Q: How does an antibody grip a helical surface where tyrosine, leucine and methionine lie among acids and lysines? It has to cover the greasy groups without stranding the charges. The site belongs to a GGDEF domain-containing protein from Oscillospiraceae.

Target: MKSWLHEKAQNAAPDDTAMVLRTDMGGLKAINDTFGHAEGDYGIRTVSNVVQSITSNDEICVRTGGDEFCLIGIGKYADDEPQRRTERFLKTLEAVGRSPDKPYEITASIGWASAPYSENVVSELLKTADERMYENKLMRKKNRI

Starting antibody Fv: VH: QVQLQESGPGLVKPSETLSLTCTVSGFSVSKHFLHWVRQAPGKGLEWLGVIPPTRDTDYNTPFTSRLTISVDTSKNQFSLKLSSVTAADTAVYYCARTSGTVFDHWGQGTLVTVSS VL: EIVLTQSPDFQSVTPKEKVTITCRASQSLFNKLHWYQQKPDQSPKLLIKHASTLESGIPSRFSGSGSGTDFTLTINSLEAEDAATYYCQQLSSLPATFGQGTKLEIK

Predicted complex (target, then binder):
């Protein structure tokens, strides 16, 4: 992450946009406790594959924790690009995360932030996306019951 | 400049409805998670409920039958109604905002006494 | 419901001494545990967010540590204005919960 960000800062154009998406797998502890760590690992790999599927070659996908992932991009983005990426992530995860062969559903929480590129903007976007991811997580837990 | 301010009657009779309003400035009620928290005299903080931007309210279990939280976007306010009050509902009532999981701004609080 | 248990409930402390307050969560919070100070007749004031991040304007004598289920608030050289009640808080799941509070008094 740090070296990628350093390289991108050297080459960033004045009108570039920074975009951050953060994800967190839902229910990992419950899957591990009920079905074992091999099933939890399958869930993590599934979420990782979906994040990678929405990450372009000039962006970076980073695993930031056991079940957390982050997509960072610096470039020319339309105002609605983060929303479109979020929609693709959720739609793809719904399709691959509901398997008749599994007694559980693989779900995730997601939050995003974007702003014009400037020094330190990515660190601020990471914080905002984390806040929004946790707010999304709260709403998902409420609605699942 | 983010600010929250509670308003409403300081005295409510038993069995009646406690009604409070939180007026906010520096942000829009439609874009944040907004909470009510209370504190009985000499006691700790008790979370009552939240109204998120989606308006899908969530209430603490003991209050689900008595509590309503609502938003008035045109006035940039949100409100609390707690029905059928007893002396046990005497407390300082705070409105508050969260960012992520953090209560980052609180109102000054307003004391509501339930007494005949 | 995630239960937060603080220790101690009450402590009488001499100025300039080090004070340690603990908070134990019934479930893992990662670092999403936050600390508040409340003085008499005032609203709670955020001190530390995300276990260890000092809020802007808070004196550096306050620090926080921990992750998972065990968290600590430390005041490294207690001052008279630090006499207050301290609360830990989580909102990793609803309902939001607070510790029962730790009241600090000056000897």
């Amino acid at each position: 992450m740090k070296s990628w960000l350093h390289e991108k800062a050297q080459n960033a154009a004045p009108d570039d946009t920074a975009m951050v998406l953060r994800t967190d797998m839902g229910g990992l502890k419950a899957i591990n406790d009920t079905f074992g760590h091999a099933e939890g690992d399958y869930g993590i790999r599934t979420v990782s594959n979906v994040v990678q599927s929405i990450t372009s070659n000039d962006e970076i996908c980073v695993r930031t924790g056991g079940d957390e992932f982050c997509l960072i991009g610096i470039g020319k983005y339309a105002d609605d690009e983060p929303q479109r990426r979020t929609e693709r992530f959720l739609k793809t995860l719904e399709a691959v995360g509901r398997s008749p062969d599994k007694p559980y559903e693989i779900t995730a929480s997601i939050g995003w932030a974007s702003a014009p590129y400037s020094e330190n903007v990515v660190s601020e976007l990471l914080k905002t996306a984390d806040e929004r991811m946790y707010e999304n997580k709260l709403m998902r837990k409420k609605n699942r019951i | 400049q983010v600010q929250l301010q509670e308003s409403g009657p300081g005295l409510v009779k038993p069995s009646e409805t406690l009604s409070l309003t939180c007026t906010v400035s520096g942000f829009s009620v439609s874009k944040h998670f907004l909470h009510w928290v209370r504190q009985a005299p000499g006691k700790g903080l008790e979370w009552l409920g939240v109204i998120p931007p989606t308006r899908d309210t969530d209430y603490n279990t003991p209050f689900t039958s008595r509590l309503t939280i609502s938003v008035d976007t045109s006035k940039n306010q949100f409100s609390l109604k707690l029905s059928s009050v007893t002396a046990a509902d005497t407390a300082v009532y705070y409105c508050a905002r969260t960012s992520g999981t953090v209560f980052d701004h609180w109102g000054q609080g307003t004391l509501v006494t339930v007494s005949s | 419901e995630i239960v937060l248990t603080q220790s101690p409930d009450f402590q009488s402390v001499t100025p300039k001494e080090k004070v340690t307050i603990t908070c134990r969560a019934s479930q893992s919070l990662f670092n999403k545990l936050h600390w508040y100070q409340q003085k008499p007749d005032q609203s709670p004031k955020l001190l530390i967010k995300h276990a260890s991040t000092l809020e802007s304007g808070i004196p550096s004598r306050f620090s926080g540590s921990g992750s998972g289920t065990d968290f600590t608030l430390t005041i490294n050289s207690l001052e008279a204005e630090d006499a207050a009640t301290y609360y830990c808080q989580q909102l990793s799941s609803l309902p939001a919960t607070f510790g029962q509070g730790t009241k600090l008094e000056i000897k």

A: We can compare each candidate with the reference, meaning the best design so far. All structures and binding outcomes here are computed, and none is measured. Numbering runs sequentially along each chain.

At the start, VH F33 rests against target E135 and M139, VH T101 against Y134, and VL L91 against L138. VL K32 forms a salt bridge with target D130.

Q: What does VL S92->Y do in CDR-L3?

A: It is predicted to boost binding. Serine only grazes target L138 and K141, whereas tyrosine lies against target Y134 and hydrogen-bonds to K137. The larger ring probably covers surface that serine cannot reach. This candidate becomes the reference.

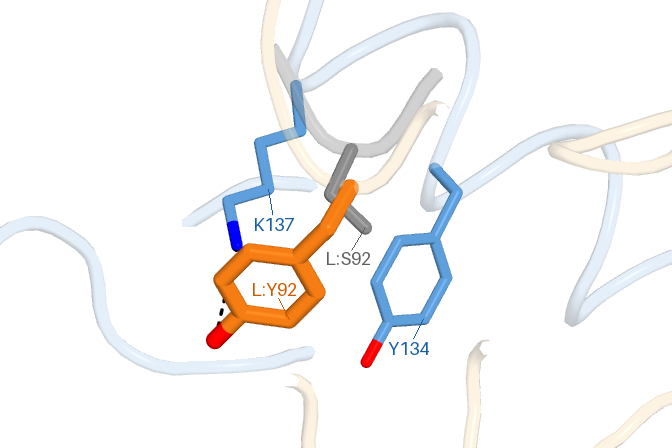
VL S92->Y beside target Y134 and K137, with the old side chain gray, the new one orange and target residues blue. Each close-up shows one of several predicted models, with close polar atoms joined by dashes; some don't hold up in repeat predictions, and the text doesn't count them.

Q: And VH T57->D, in CDR-H2?

A: Predicted binding diminishes sharply. Threonine lightly touches target K142, and its backbone hydrogen-bonds to that lysine. An acid might seem a natural partner, but the candidate cannot be placed reliably on the target, so contacts offer no explanation. Threonine stays.

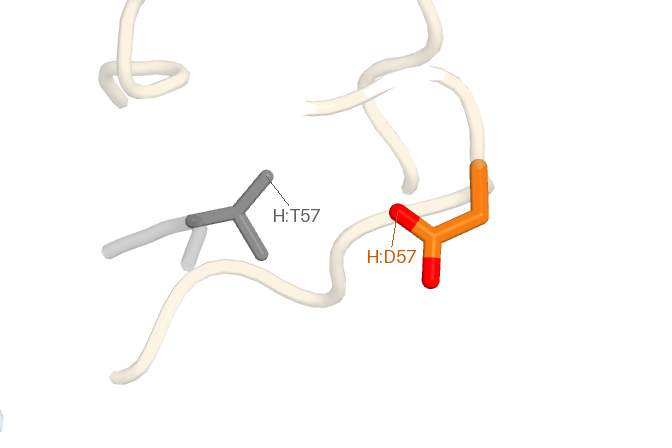
VH T57->D laid onto the reference pose, with no target residue near enough to draw.

Q: What about VH S99->N in CDR-H3?

A: This is predicted to diminish binding greatly, and the reference is unchanged. Both serine and asparagine merely brush target E131 and E135, which leaves the loss unexplained.

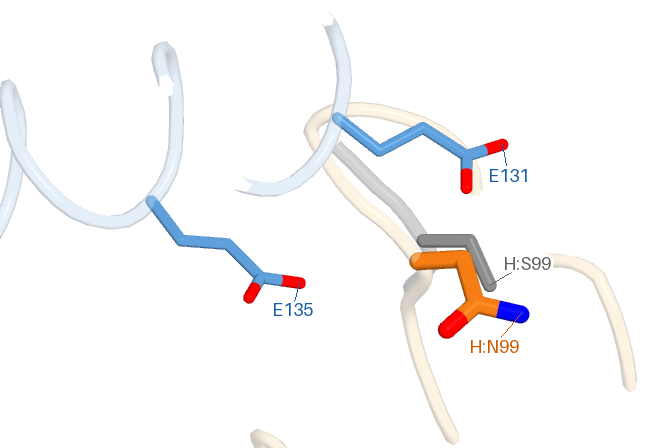
VH S99->N near target E131 and E135.

Q: Suppose VH F33->Q in CDR-H1 comes with VH D56->S in CDR-H2?

A: The pair is expected to diminish binding severely and is dropped. In the reference, the phenylalanine presses on target E135 and M139, and the aspartate on K142. The candidate has no dependable pose. Trading an aromatic ring for a polar amide beside methionine plausibly costs packing, but either mutation could be responsible.

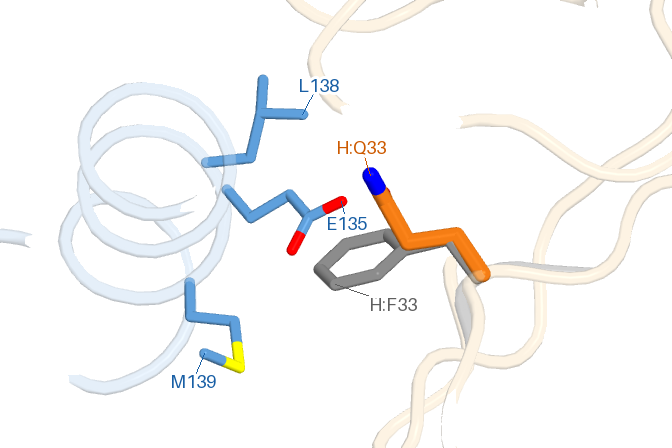
VH F33->Q laid onto the reference pose, by target E135, L138 and M139.

Q: How does VL F30->K fare in CDR-L1?

A: It boosts predicted binding and is carried forward. Phenylalanine hardly reaches target E68 and Y134, while lysine makes salt bridges with D67 and E68. A flexible, positive side chain appears to suit this acidic loop. Elsewhere, VH T54 gains packing with target M139, and VL L94 with L138 and K142, which may also help.

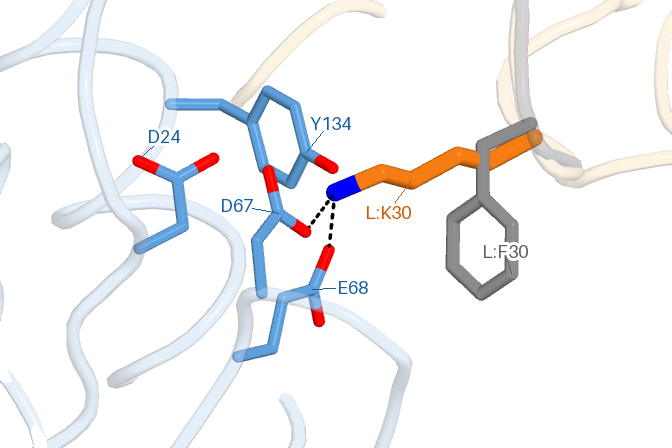
VL F30->K with target D24, D67, E68 and Y134.

Q: What happens with VH P52->F in CDR-H2 plus VH S99->R?

A: Together they are predicted to boost binding. Proline only skims target K142, but phenylalanine settles against M139 and K142. Arginine replaces serine's faint contacts with packing and a salt bridge at target E131.

These gains apparently outweigh the loss of hydrogen bonds from the VH D56 and T57 backbones to target K142, and from VL Y92 to target K137. Both mutations enter the reference, though neither can take the credit alone.

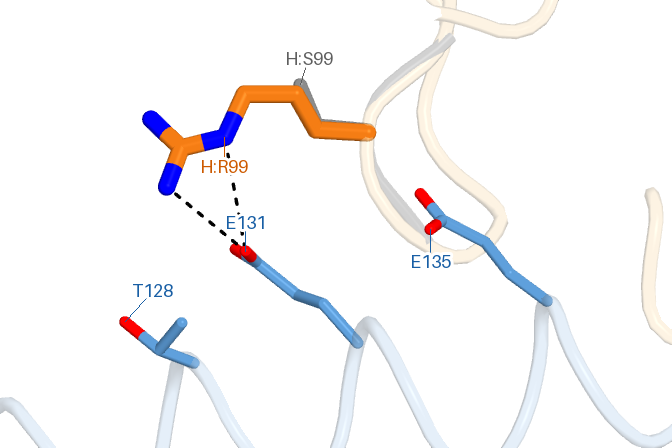
VH S99->R beside target T128, E131 and E135.

Q: And if that arginine changes, with VH R99->Y?

A: Modelled binding diminishes steeply, so arginine stays. Tyrosine still lies against target E131, but a hydrogen bond replaces the salt bridge. VL Y92 regains its hydrogen bond to target K137 without rescuing the candidate. A neutral ring seems a poor substitute for positive charge near these glutamates.

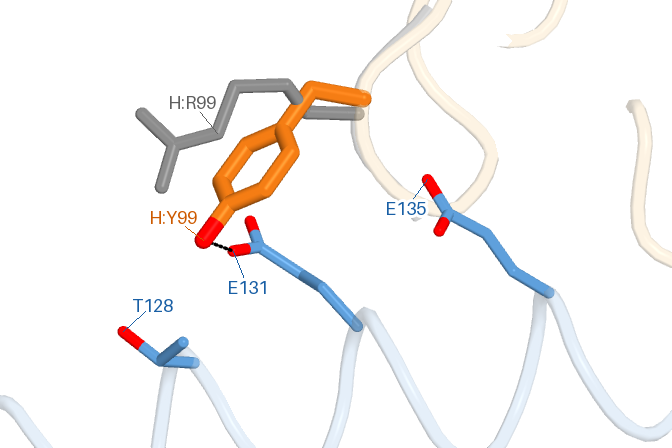
VH R99->Y with target T128, E131 and E135.

Q: What of VH D56->N together with VH R99->K?

A: Predicted binding holds about level, and the reference stands. Asparagine loses the aspartate's light touch on target K142. Lysine only grazes target E131 and E135, without arginine's salt bridge. Meanwhile VH D58 gains a salt bridge to target R144, and VH F52 loses its packing with K142. Positive charge near the glutamates may be enough, or the new bridge may compensate.

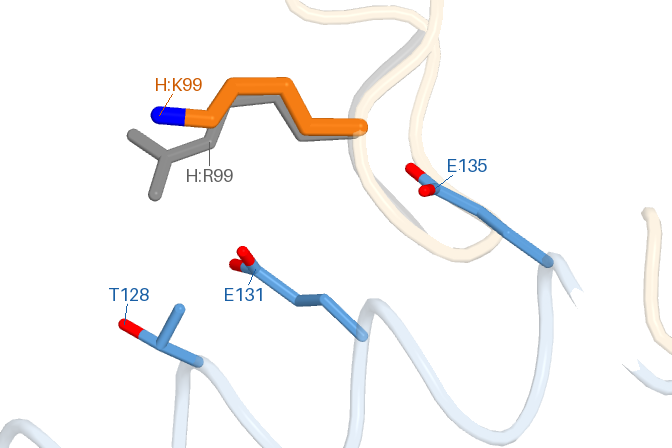
VH R99->K near target T128, E131 and E135.

Q: Does pairing VH R99->K with VH T101->M, also in CDR-H3, make a difference?

A: That combination is predicted to diminish binding greatly and is set aside. Lysine again lacks the bridge to target E131. Methionine extends threonine's contact with target Y134 to E135 and L138, while VL L94 loses its hold on L138. Since lysine is tolerated in the previous candidate, crowding by methionine is a reasonable suspicion.

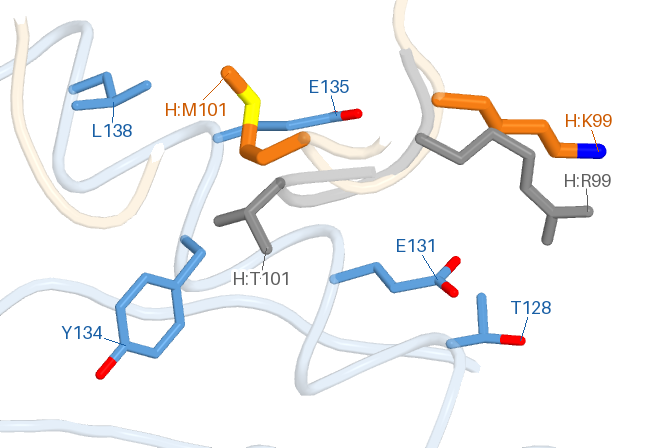
VH T101->M and R99->K among target T128, E131, Y134, E135 and L138.

Q: And VH R99->K with VL K32->S, in CDR-L1?

A: Computed binding diminishes heavily, so neither is kept. VL K32 bridges to target D130 and leans on Y134, whereas serine makes no lasting contact. The VH arginine's bridge to target E131 goes too. The shortened VL side chain probably matters, although its effect is not isolated.

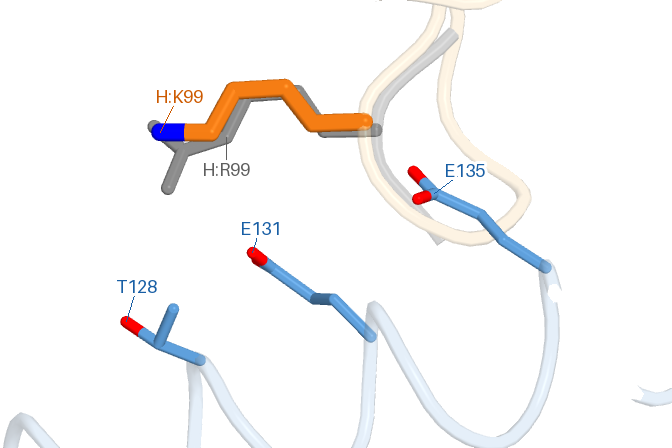
VH R99->K alongside target T128, E131 and E135.

Q: What comes of VH D56->I with VH R99->Y?

A: They are predicted to diminish binding, and the reference remains. Isoleucine brushes target N143 where aspartate brushes K142, and tyrosine again exchanges the salt bridge at target E131 for a hydrogen bond. The loss is smaller than with tyrosine alone, so isoleucine may offset some of it, though the contacts do not show how.

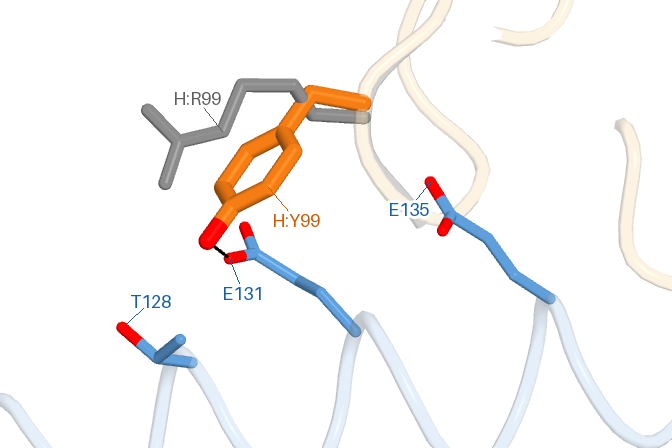
VH R99->Y next to target T128, E131 and E135.

Q: How about VL K32->Y alone?

A: Binding is expected to diminish. Tyrosine preserves the packing against target Y134 but offers D130 a hydrogen bond in place of a salt bridge. That suggests the charge itself is useful here, and lysine is retained.

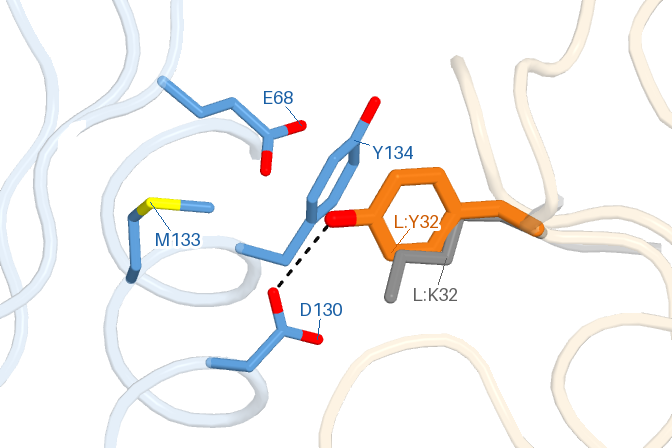
VL K32->Y with target E68, D130, M133 and Y134.

Q: What does VH D56->N do by itself?

A: It leaves predicted binding essentially unchanged and is not adopted. A glancing contact moves from target K142 to N143, so this aspartate's charge seems to contribute little.

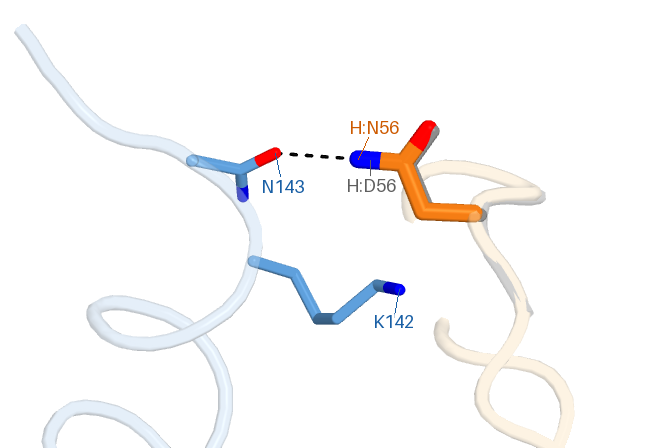
VH D56->N near target K142 and N143.

Q: And VH D58->A, in CDR-H2?

A: The prediction is for much the same binding, so the reference holds. Aspartate skims target K142, and alanine skims K142 and I145. VH W47 gains packing with target I145, and VL L94 with K142 and I145, without any evident net benefit.

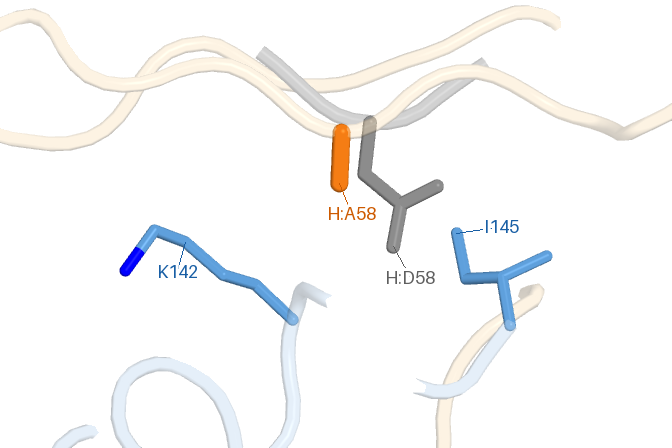
VH D58->A beside target K142 and I145.

Q: Which design comes out best overall?

A: The one carrying VL S92->Y, VL F30->K, VH P52->F and VH S99->R. Together these are predicted to boost binding greatly over the start, with a confidently modelled interface.

Its sequence: VH: QVQLQESGPGLVKPSETLSLTCTVSGFSVSKHFLHWVRQAPGKGLEWLGVIFPTRDTDYNTPFTSRLTISVDTSKNQFSLKLSSVTAADTAVYYCARTRGTVFDHWGQGTLVTVSS VL: EIVLTQSPDFQSVTPKEKVTITCRASQSLKNKLHWYQQKPDQSPKLLIKHASTLESGIPSRFSGSGSGTDFTLTINSLEAEDAATYYCQQLYSLPATFGQGTKLEIK

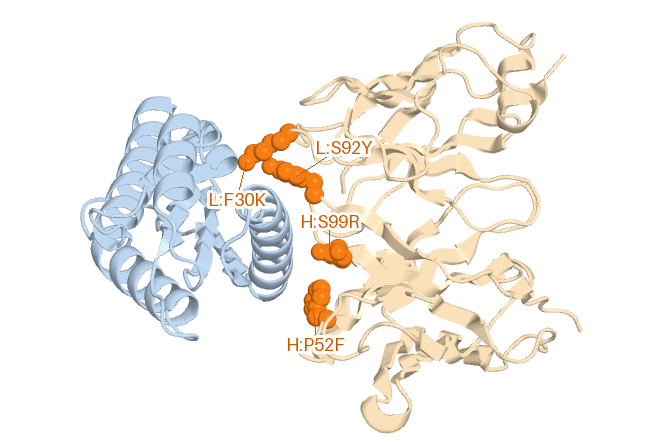
The whole final complex, with the target pale blue, the binder pale orange and side chains that differ from the start as orange spheres.

Q: What does this target want from a binder?

A: The predictions favor positive side chains facing its acids: VL K30 at target D67 and E68, despite target K137 nearby, VL K32 at D130, and VH R99 at E131. They also favor aromatic and aliphatic cover for the helix, with VH F33 and F52 around target M139, VL Y92 on Y134, and VL L91 and L94 on L138. Compact VH T101 meets target Y134, while the VH G100 backbone hydrogen-bonds to E135.

They tolerate asparagine at VH 56 and alanine at VH 58. They disfavor tyrosine at VL 32, tyrosine or asparagine at VH 99, and aspartate at VH 57. On the weaker evidence of paired mutations, they also argue against glutamine at VH 33, methionine at VH 101 and serine at VL 32.